# Reshaping a minibinder against a Ferrimonas DUF2057 protein

The starting design is a helical minibinder of 69 residues that lies across a helix and the neighboring strands of its target, a DUF2057 family protein from Ferrimonas.

Target sequence: MRALLFALILSAPGLEAATLSLPDGVSLLSINGNAVPRNDQPVALKPGTQVIQLSYTELLTITPEEHELLRSTPVFLSFIAGEGDYRVRLPELNNSKAIRAFINEPTFTLLEGKTPHPARQLTETQLMAQMARFLAKDEG

Starting design: MSVKEILKELMKELKEEYPDYMGENFLKKLGGISKEDMEDIEELVKNMSPEDRRSFLKQMISMVLFMLQ

Backbone model:
Amino acid sequence: MRALLFALILSAPGLEAATLSLPDGVSLLSINGNAVPRNDQPVALKPGTQVIQLSYTELLTITPEEHELLRSTPVFLSFIAGEGDYRVRLPELNNSKAIRAFINEPTFTLLEGKTPHPARQLTETQLMAQMARFLAKDEG
Amino acid sequence: MSVKEILKELMKELKEEYPDYMGENFLKKLGGISKEDMEDIEELVKNMSPEDRRSFLKQMISMVLFMLQ
Repeated sequence: MRALLFALILSAPGLEAATLSLPDGVSLLSINGNAVPRNDQPVALKPGTQVIQLSYTELLTITPEEHELLRSTPVFLSFIAGEGDYRVRLPELNNSKAIRAFINEPTFTLLEGKTPHPARQLTETQLMAQMARFLAKDEG
Repeated sequence: MSVKEILKELMKELKEEYPDYMGENFLKKLGGISKEDMEDIEELVKNMSPEDRRSFLKQMISMVLFMLQ
């Protein structure tokens, strides 16, 4: 039995340090193509490239007796994860017009701690176009 | 394994899993899509683990497969 295996597991705190937290209404659907059970936060992240798939859901009150469920299309947020605590941030969504605009064109920002962290957001259409082009080129 | 090789394996697997979706129309629709962004996918997955690269590429192909129906 190698004592180094136990030491690596116990002495590699960076493997367990990175996390992702989501505000209310934001769903994490996948990380790097792997479906994520959405009930447990904060979510563990691996170091390196992380591509997270996010959507937003809002139950909008029209009248006291009438509600509308709004859900954004999923978008993908790509970033390089280090060892910090990451958090998705929403813009101010304080009225129905802002909420509907966000549902139609979601824009997620990422923080590491309290500091903005670089991320690239890609729509399903953008990724679909990139993949379809790659597949069509390979069909030769 | 290169991205191209992974995609070939995934296309074969998806053809077996979803044969009705992998018809003549799928290939024709693929040919009509812009060629501008190919290198972005390779950069996107470059630093993923081998398992994550395959899982992500499978997710992307599935999106194309189902959205082009």

Binder helix 4 runs through the middle of the site, packing against the target's V51, F76, L127, M128 and M131. Helices 1 and 2 meet the target helix around A132, F134 and L135, while helix 3 reaches L122 and Q130.

Every structure and effect here comes from computer prediction, with nothing measured in a lab. Each candidate is compared with the parent, the best design so far. Substituted residues are the binder's, and the residues they touch are the target's.

## Along the target's helix and strands

Q: L30 rests on A132, and L57 grazes M131. What do L30->F and L57->N do?

A: The calculation strongly disfavors them and finds no reliable pose. The ring may crowd the target helix, or asparagine may unsettle the binder's core.

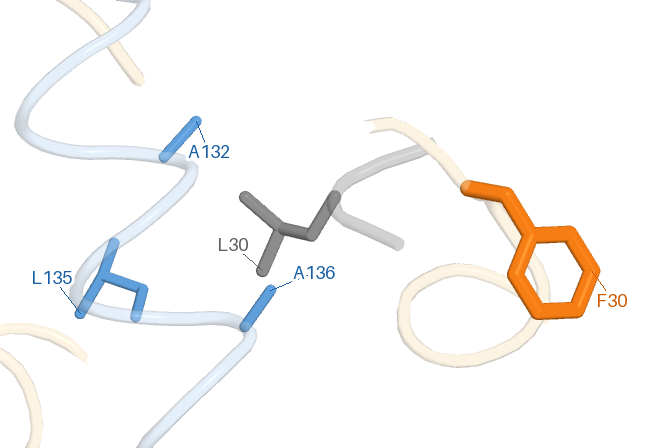
L30->F on the parent's pose, with the old side chain gray, the new one orange, and target A132, L135 and A136 blue. Here and below, any dashes link polar atoms that lie close in one sampled model; some don't hold up in repeat predictions, and the text doesn't count them.

Q: L44 packs against L122, while L65 has no lasting target contact. How do L44->F and L65->F fare?

A: They are predicted to strengthen binding, and both carry forward. F44 touches V51, F76, L77, S78, R120, Q121 and L122, with a backbone hydrogen bond to S78, while F65 only brushes L135. The ring at 44 plausibly covers the strands better, though neither substitution is tested alone.

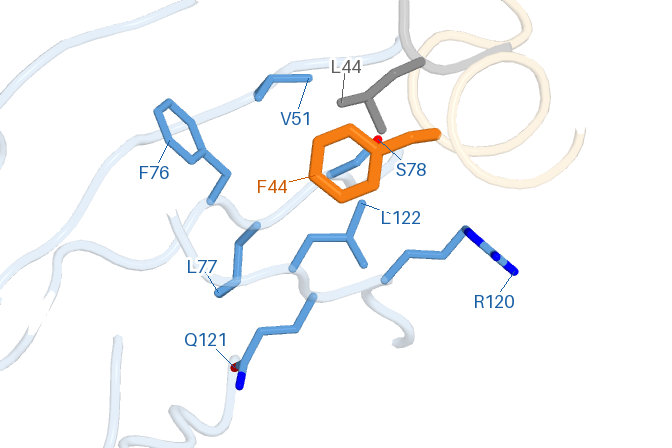
L44->F among target V51, F76, S78, R120 and L122.

Q: What about D40->E and I41->L, where D40 skims R120 and I41 leans on Q130?

A: This candidate is favored by the calculation and becomes the parent. E40 lies against L122 and hydrogen-bonds to Q130, while L41 lightly touches L127, Q130 and M131. Glutamate's extra carbon may supply useful reach.

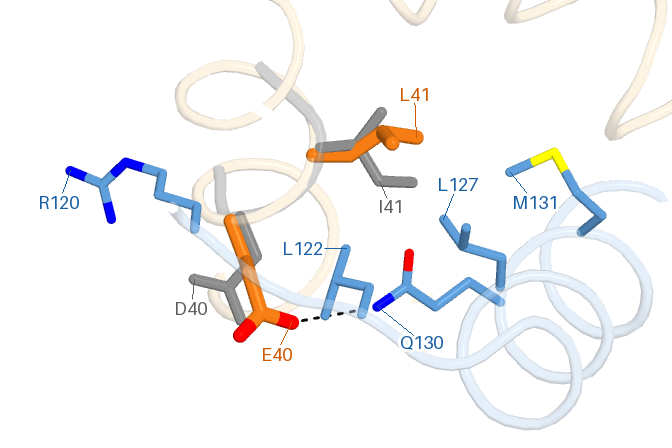
I41->L and D40->E beside target R120, L122, L127, Q130 and M131.

Q: L7 contacts M131 and F134, and F56 contacts V51, F76 and L127. What follows from L7->K and F56->Y?

A: Binding is predicted to weaken greatly, and the pose shifts. K7 hydrogen-bonds to the backbone of F134 and A136, and Y56 to S78 and R120. These bonds apparently fail to replace their lost nonpolar packing on M131, F76 and L127.

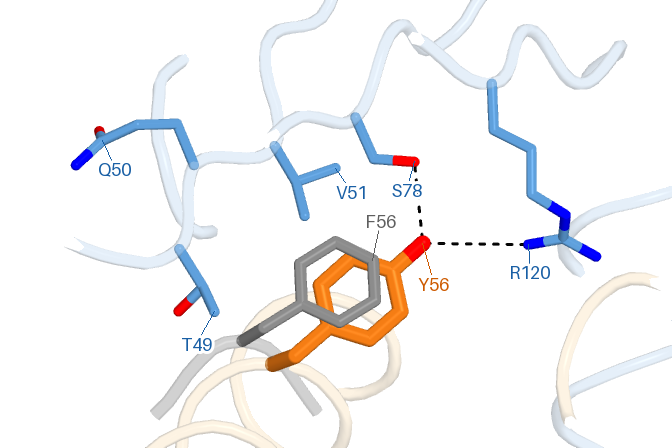
F56->Y near target T49, V51, S78 and R120, with the parent laid onto the new pose.

Q: S55 hydrogen-bonds to N34 and the N32 backbone, and I61 meets F134 and L135. What comes of S55->D and I61->L?

A: Predicted binding is about the same, so the parent stays. D55 keeps only the N34 bond, and L61 sits against M131 and L135. Each seems to preserve enough of the old role.

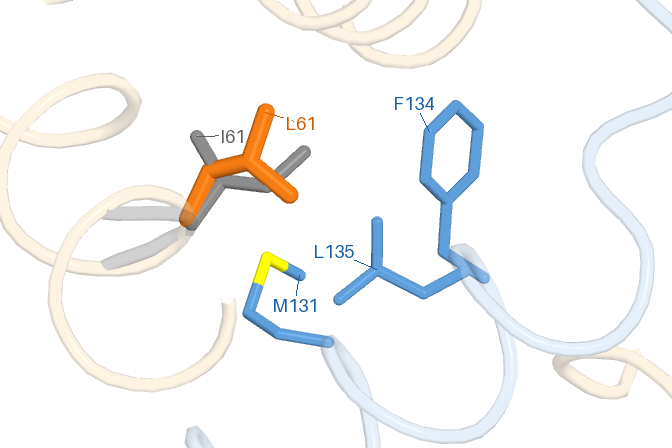
I61->L beside target M131, F134 and L135.

Q: L7 lies on M131 and F134, F44 spans the strands, and S55 bonds to N32 and N34. How do L7->A, F44->L and S55->Y perform?

A: They are heavily disfavored by the calculation, leaving the binder's placement uncertain. Shrinking two nonpolar side chains probably costs packing, and tyrosine may be too large for serine's spot.

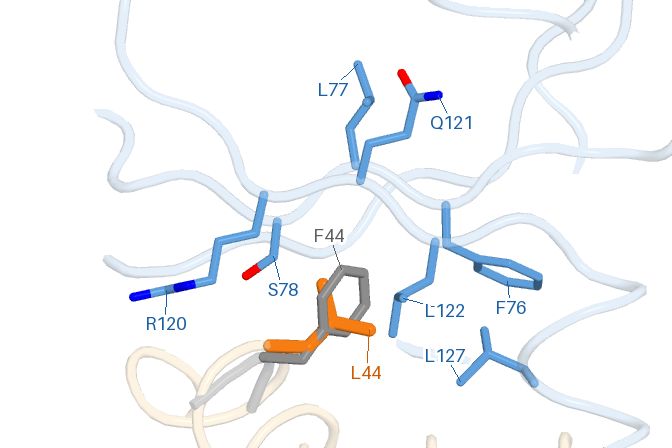
F44->L on the parent's pose, near target F76, S78, R120 and L122.

Q: Suppose L7->E and F56->E replace the side chains facing M131 and F134, and V51, F76 and L127, respectively?

A: The pair is predicted to weaken binding sharply, and no dependable complex emerges. Burying carboxylates against nonpolar surfaces likely strips away their water without compensation.

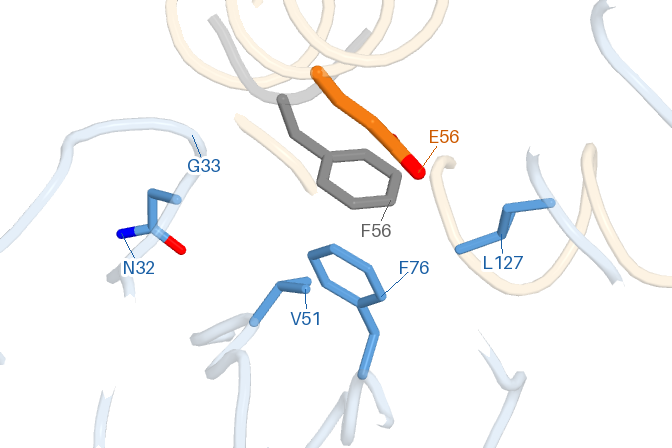
F56->E on the parent's pose, near target V51, F76 and L127.

## The central patch and its borders

Q: Q59 hydrogen-bonds to S30 and Q53, and M60 nestles against F76, L127 and M131. What happens with Q59->W and M60->Y?

A: The calculation strongly disfavors the candidate and cannot place it confidently. Two bulky rings may overfill the center, and tryptophan cannot reproduce glutamine's bonding pattern.

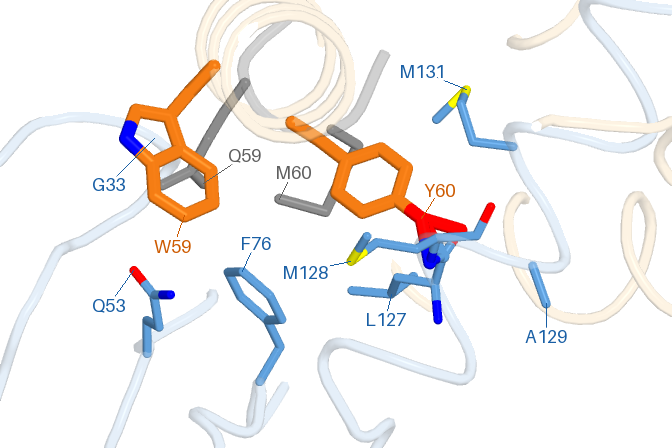
Q59->W and M60->Y with target Q53, F76, L127 and M131.

Q: M11 touches L135, and M60 touches F76, L127 and M131. How about M11->L and M60->L?

A: Binding is predicted to strengthen, and both leucines join the parent. They keep the methionines' partners, and binder K8 gains contact with F134. Leucine's lower flexibility might help, but the contacts offer no clear explanation.

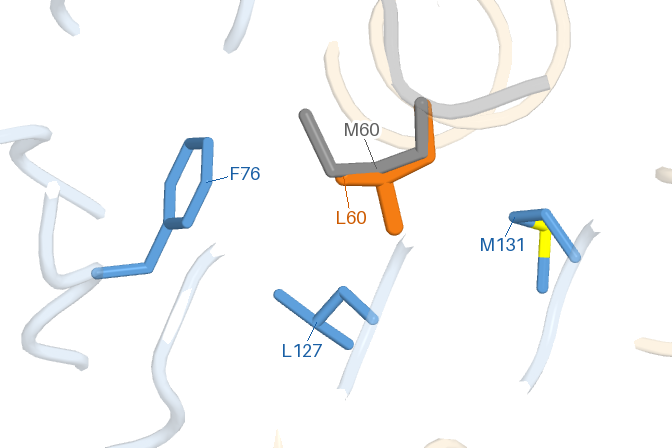
M60->L against target F76, L127 and M131.

Q: L30 contacts A132 and R133, G31 grazes R133, A136 and K137, and V64 sits among M128, M131, A132 and L135. What do L30->D, G31->A and V64->S bring?

A: They are predicted to weaken binding severely, with no trustworthy pose. Polar groups at 30 and 64 probably suit this greasy helix face poorly, and alanine may restrict the binder's loop.

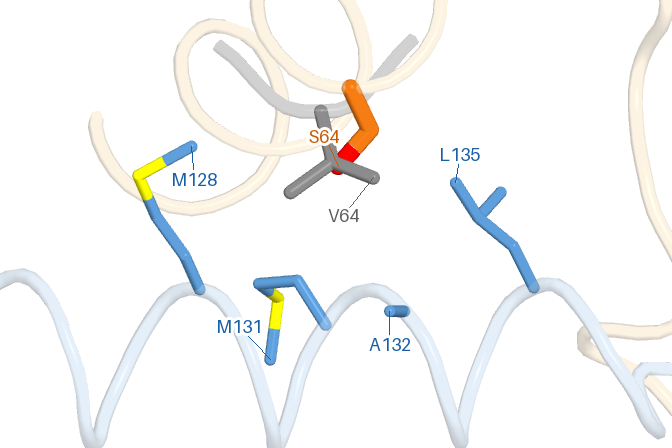
V64->S on the parent's pose, facing target M128, M131, A132 and L135.

Q: N47 brushes T49, M48 covers N32, T49 and V51, and F56 meets N32, V51 and F76. What of N47->L, M48->Q and F56->Y?

A: This set is strongly disfavored by the calculation, which settles on no convincing arrangement. Added polarity around V51 is a plausible cause, consistent with the earlier candidate carrying Y56.

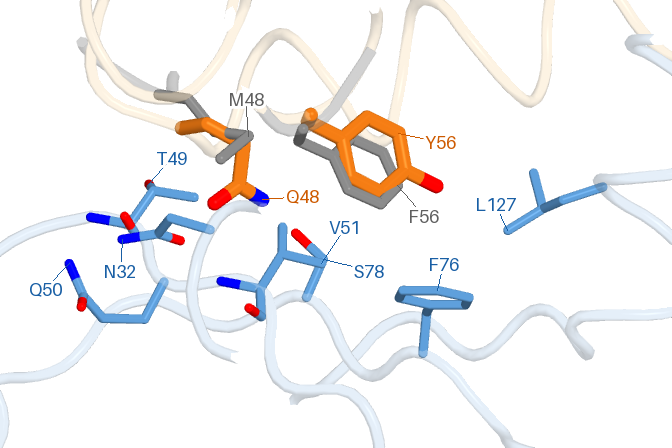
F56->Y and M48->Q on the parent's pose, near target N32, T49, V51 and F76.

Q: E24 just reaches L135, E40 engages L122 and Q130, and F44 covers the strands. Where do E24->M, E40->D and F44->M lead?

A: Predicted binding weakens greatly, and the binder shifts. M24 and D40 hold no steady contacts, and M44 packs only against L122 and L127. Losing both the ring and glutamate's reach likely loosens helix 3.

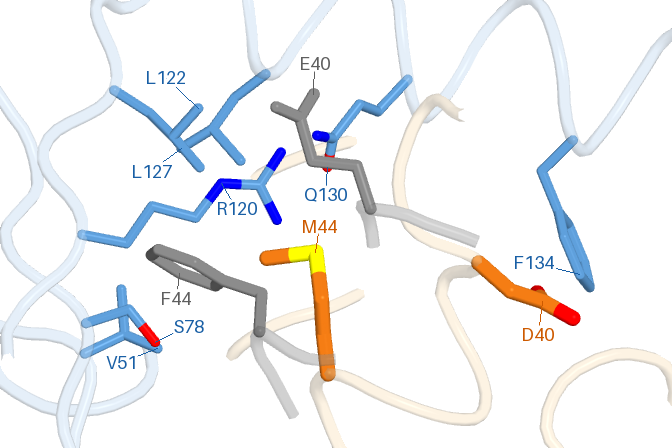
F44->M and E40->D with target V51, S78, L122, L127 and Q130.

## The rim and the binder's loops

Q: L11 rests on L135, which E24 touches faintly. What is the effect of L11->M and E24->Q?

A: The calculation is essentially indifferent, and the parent is kept. Both new residues pack against L135, and Q24 hydrogen-bonds to its backbone. Position 11 appears to accept either nonpolar side chain.

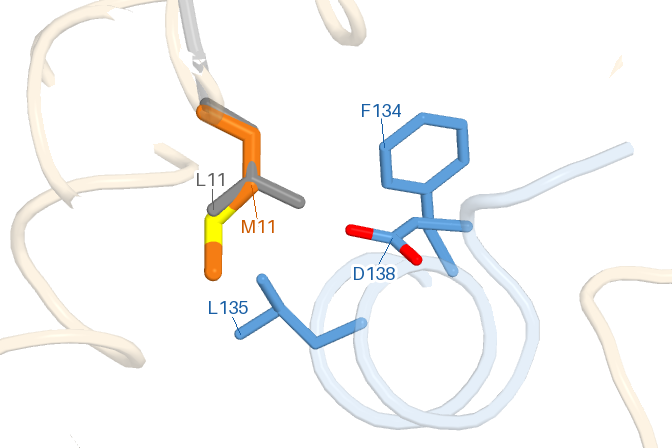
L11->M near target F134, L135 and D138.

Q: G31 skims R133, A136 and K137, while D52 hydrogen-bonds to N32. How do G31->K and D52->N turn out?

A: They are predicted to weaken binding substantially. K31 merely grazes A136, and N52 stays against N32 without the hydrogen bond. Losing that bond, the negative charge or glycine's backbone freedom could each contribute.

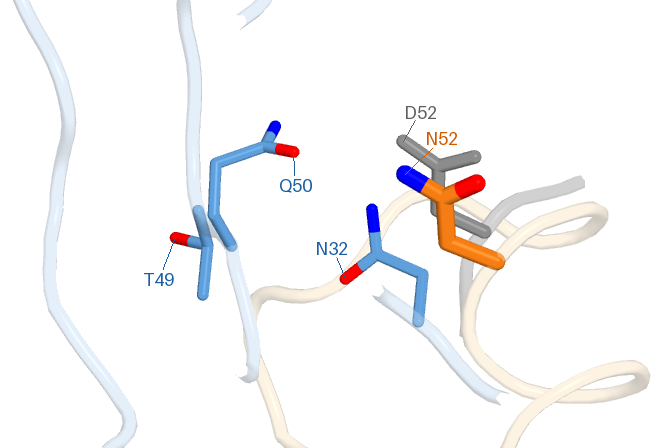
D52->N beside target N32, T49 and Q50.

Q: L30 sits on A132 with a backbone hydrogen bond to R133, and I61 lies against F134 and L135. What if L30->F accompanies I61->T?

A: The calculation disfavors this by a wide margin. F30 has no stable target contact, and T61 scarcely reaches M131, suggesting a looser hold on the target helix.

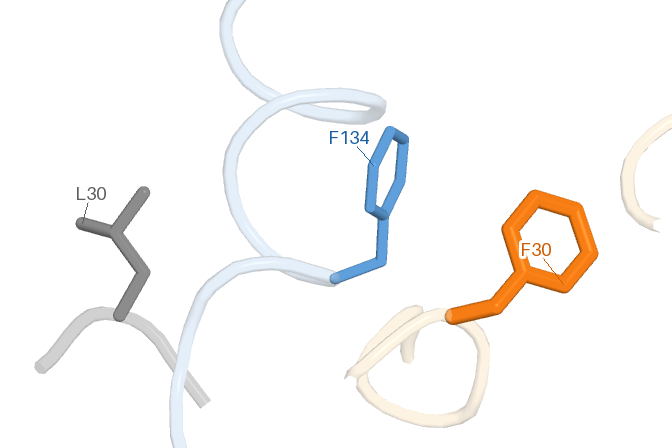
L30->F near target F134, with the parent laid onto the new pose.

Q: F26 and K29 lack steady target contacts, and N47 lightly touches T49. What results from F26->L, K29->R and N47->G?

A: The trio is favored by the calculation and carried forward. Contacts at these positions stay the same, but binder K46 gains a backbone hydrogen bond to target T49. Glycine may let the loop adjust, although the other substitutions could act within the binder.

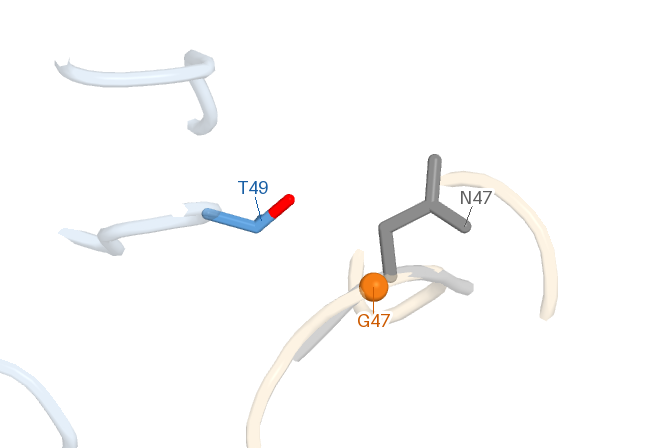
N47->G beside target T49.

## The contact faces of helices 3 and 4

Q: E40 touches L122 and bonds to Q130, while binder K46 has its backbone bond to T49. What do E40->Y and K46->Y change?

A: Binding is predicted to be far weaker. Y46 keeps the backbone bond, but Y40 bonds to the Q121 backbone in a shifted pose where binder L7 leaves M131 and F134. Tyrosine may fit poorly in glutamate's place.

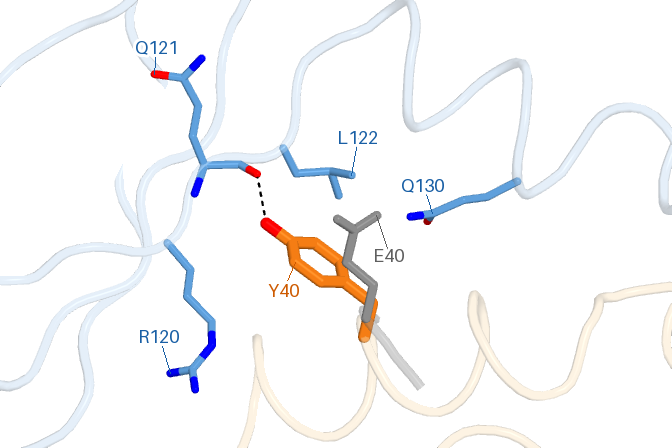
E40->Y with target R120, Q121, L122 and Q130.

Q: D37 and E40 both contact Q130, and L60 meets F76, L127 and M131. How do D37->Q, E40->D and L60->F compare with the parent?

A: They are strongly disfavored by the calculation, and the pose moves. Q37 lies on F134, D40 hardly touches Q130, and F60 retains only L127. A short acid at 40 and an oversized ring at 60 are both plausible causes.

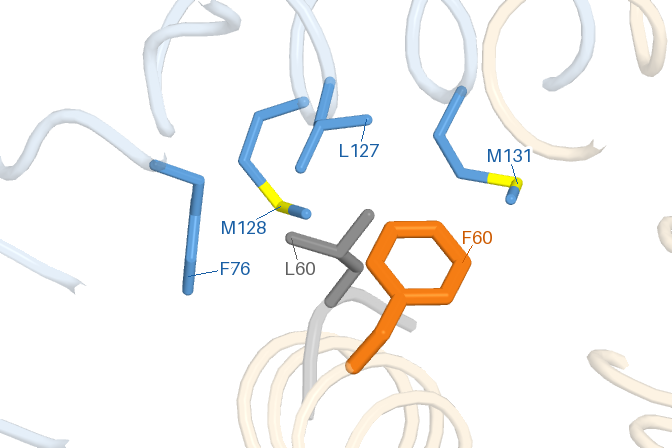
L60->F with target F76, L127, M128 and M131.

Q: D37 leans on Q130, Q59 bonds to S30 and Q53, and M63 covers E124 and M128. What happens under D37->E, Q59->M and M63->A?

A: The candidate is predicted to weaken binding. E37 adds a salt bridge to R133, but M59 packs against G33 and F76 without the hydrogen bonds, and A63 keeps only M128. The losses seem to outweigh the new charge pair.

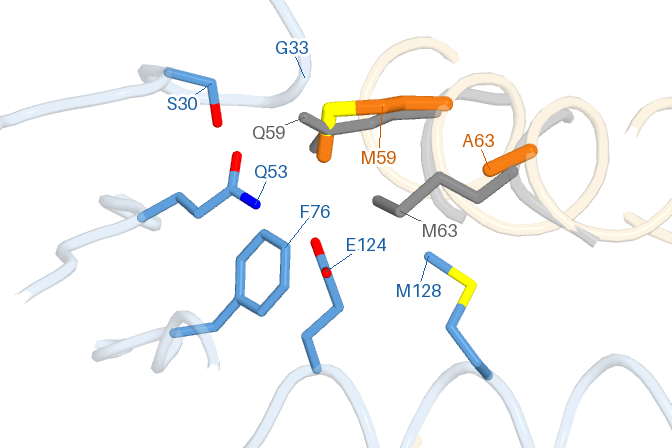
Q59->M and M63->A with target S30, Q53, F76, E124 and M128.

## The interface as a whole

The best design carries M11->L, F26->L, K29->R, D40->E, I41->L, L44->F, N47->G, M60->L and L65->F, and is predicted to bind far better than the start.

Final design: MSVKEILKELLKELKEEYPDYMGENLLKRLGGISKEDMEELEEFVKGMSPEDRRSFLKQLISMVFFMLQ

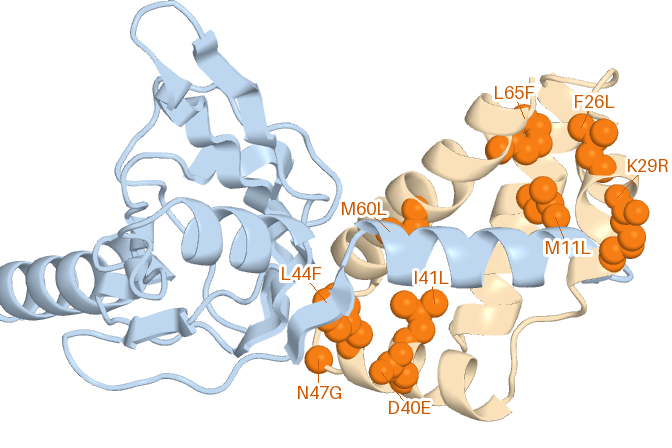
The final complex, with the target pale blue, the binder pale orange, and side chains that differ from the start as orange spheres.

Because substitutions come in groups, preferences at single positions are inferences. The predictions favor a broad nonpolar face. On the target's strands, that means phenylalanine at binder position 44, with M48 and F56 around target V51. In the center, leucine at 60 fits target F76, L127 and M131. Binder L7, L30, I61 and V64 supply aliphatic packing along the target helix, with leucine tolerated at 61 and either leucine or methionine at 11.

Around that face, the predictions favor well-placed polar groups on the binder: E40 reaching target Q130, D52 bonding to N32, and Q59 bridging S30 and Q53. Glycines at 31 and 47 appear to suit the loops.

The predictions disfavor candidates that put charged or polar groups on the nonpolar face, replace the ring at 44, shorten the acid at 40, or give up the hydrogen bonds at 52 or 59. Extra bulk needs room, and every candidate with an aromatic residue at 30, 40, 55, 59 or 60 is predicted to bind much more weakly.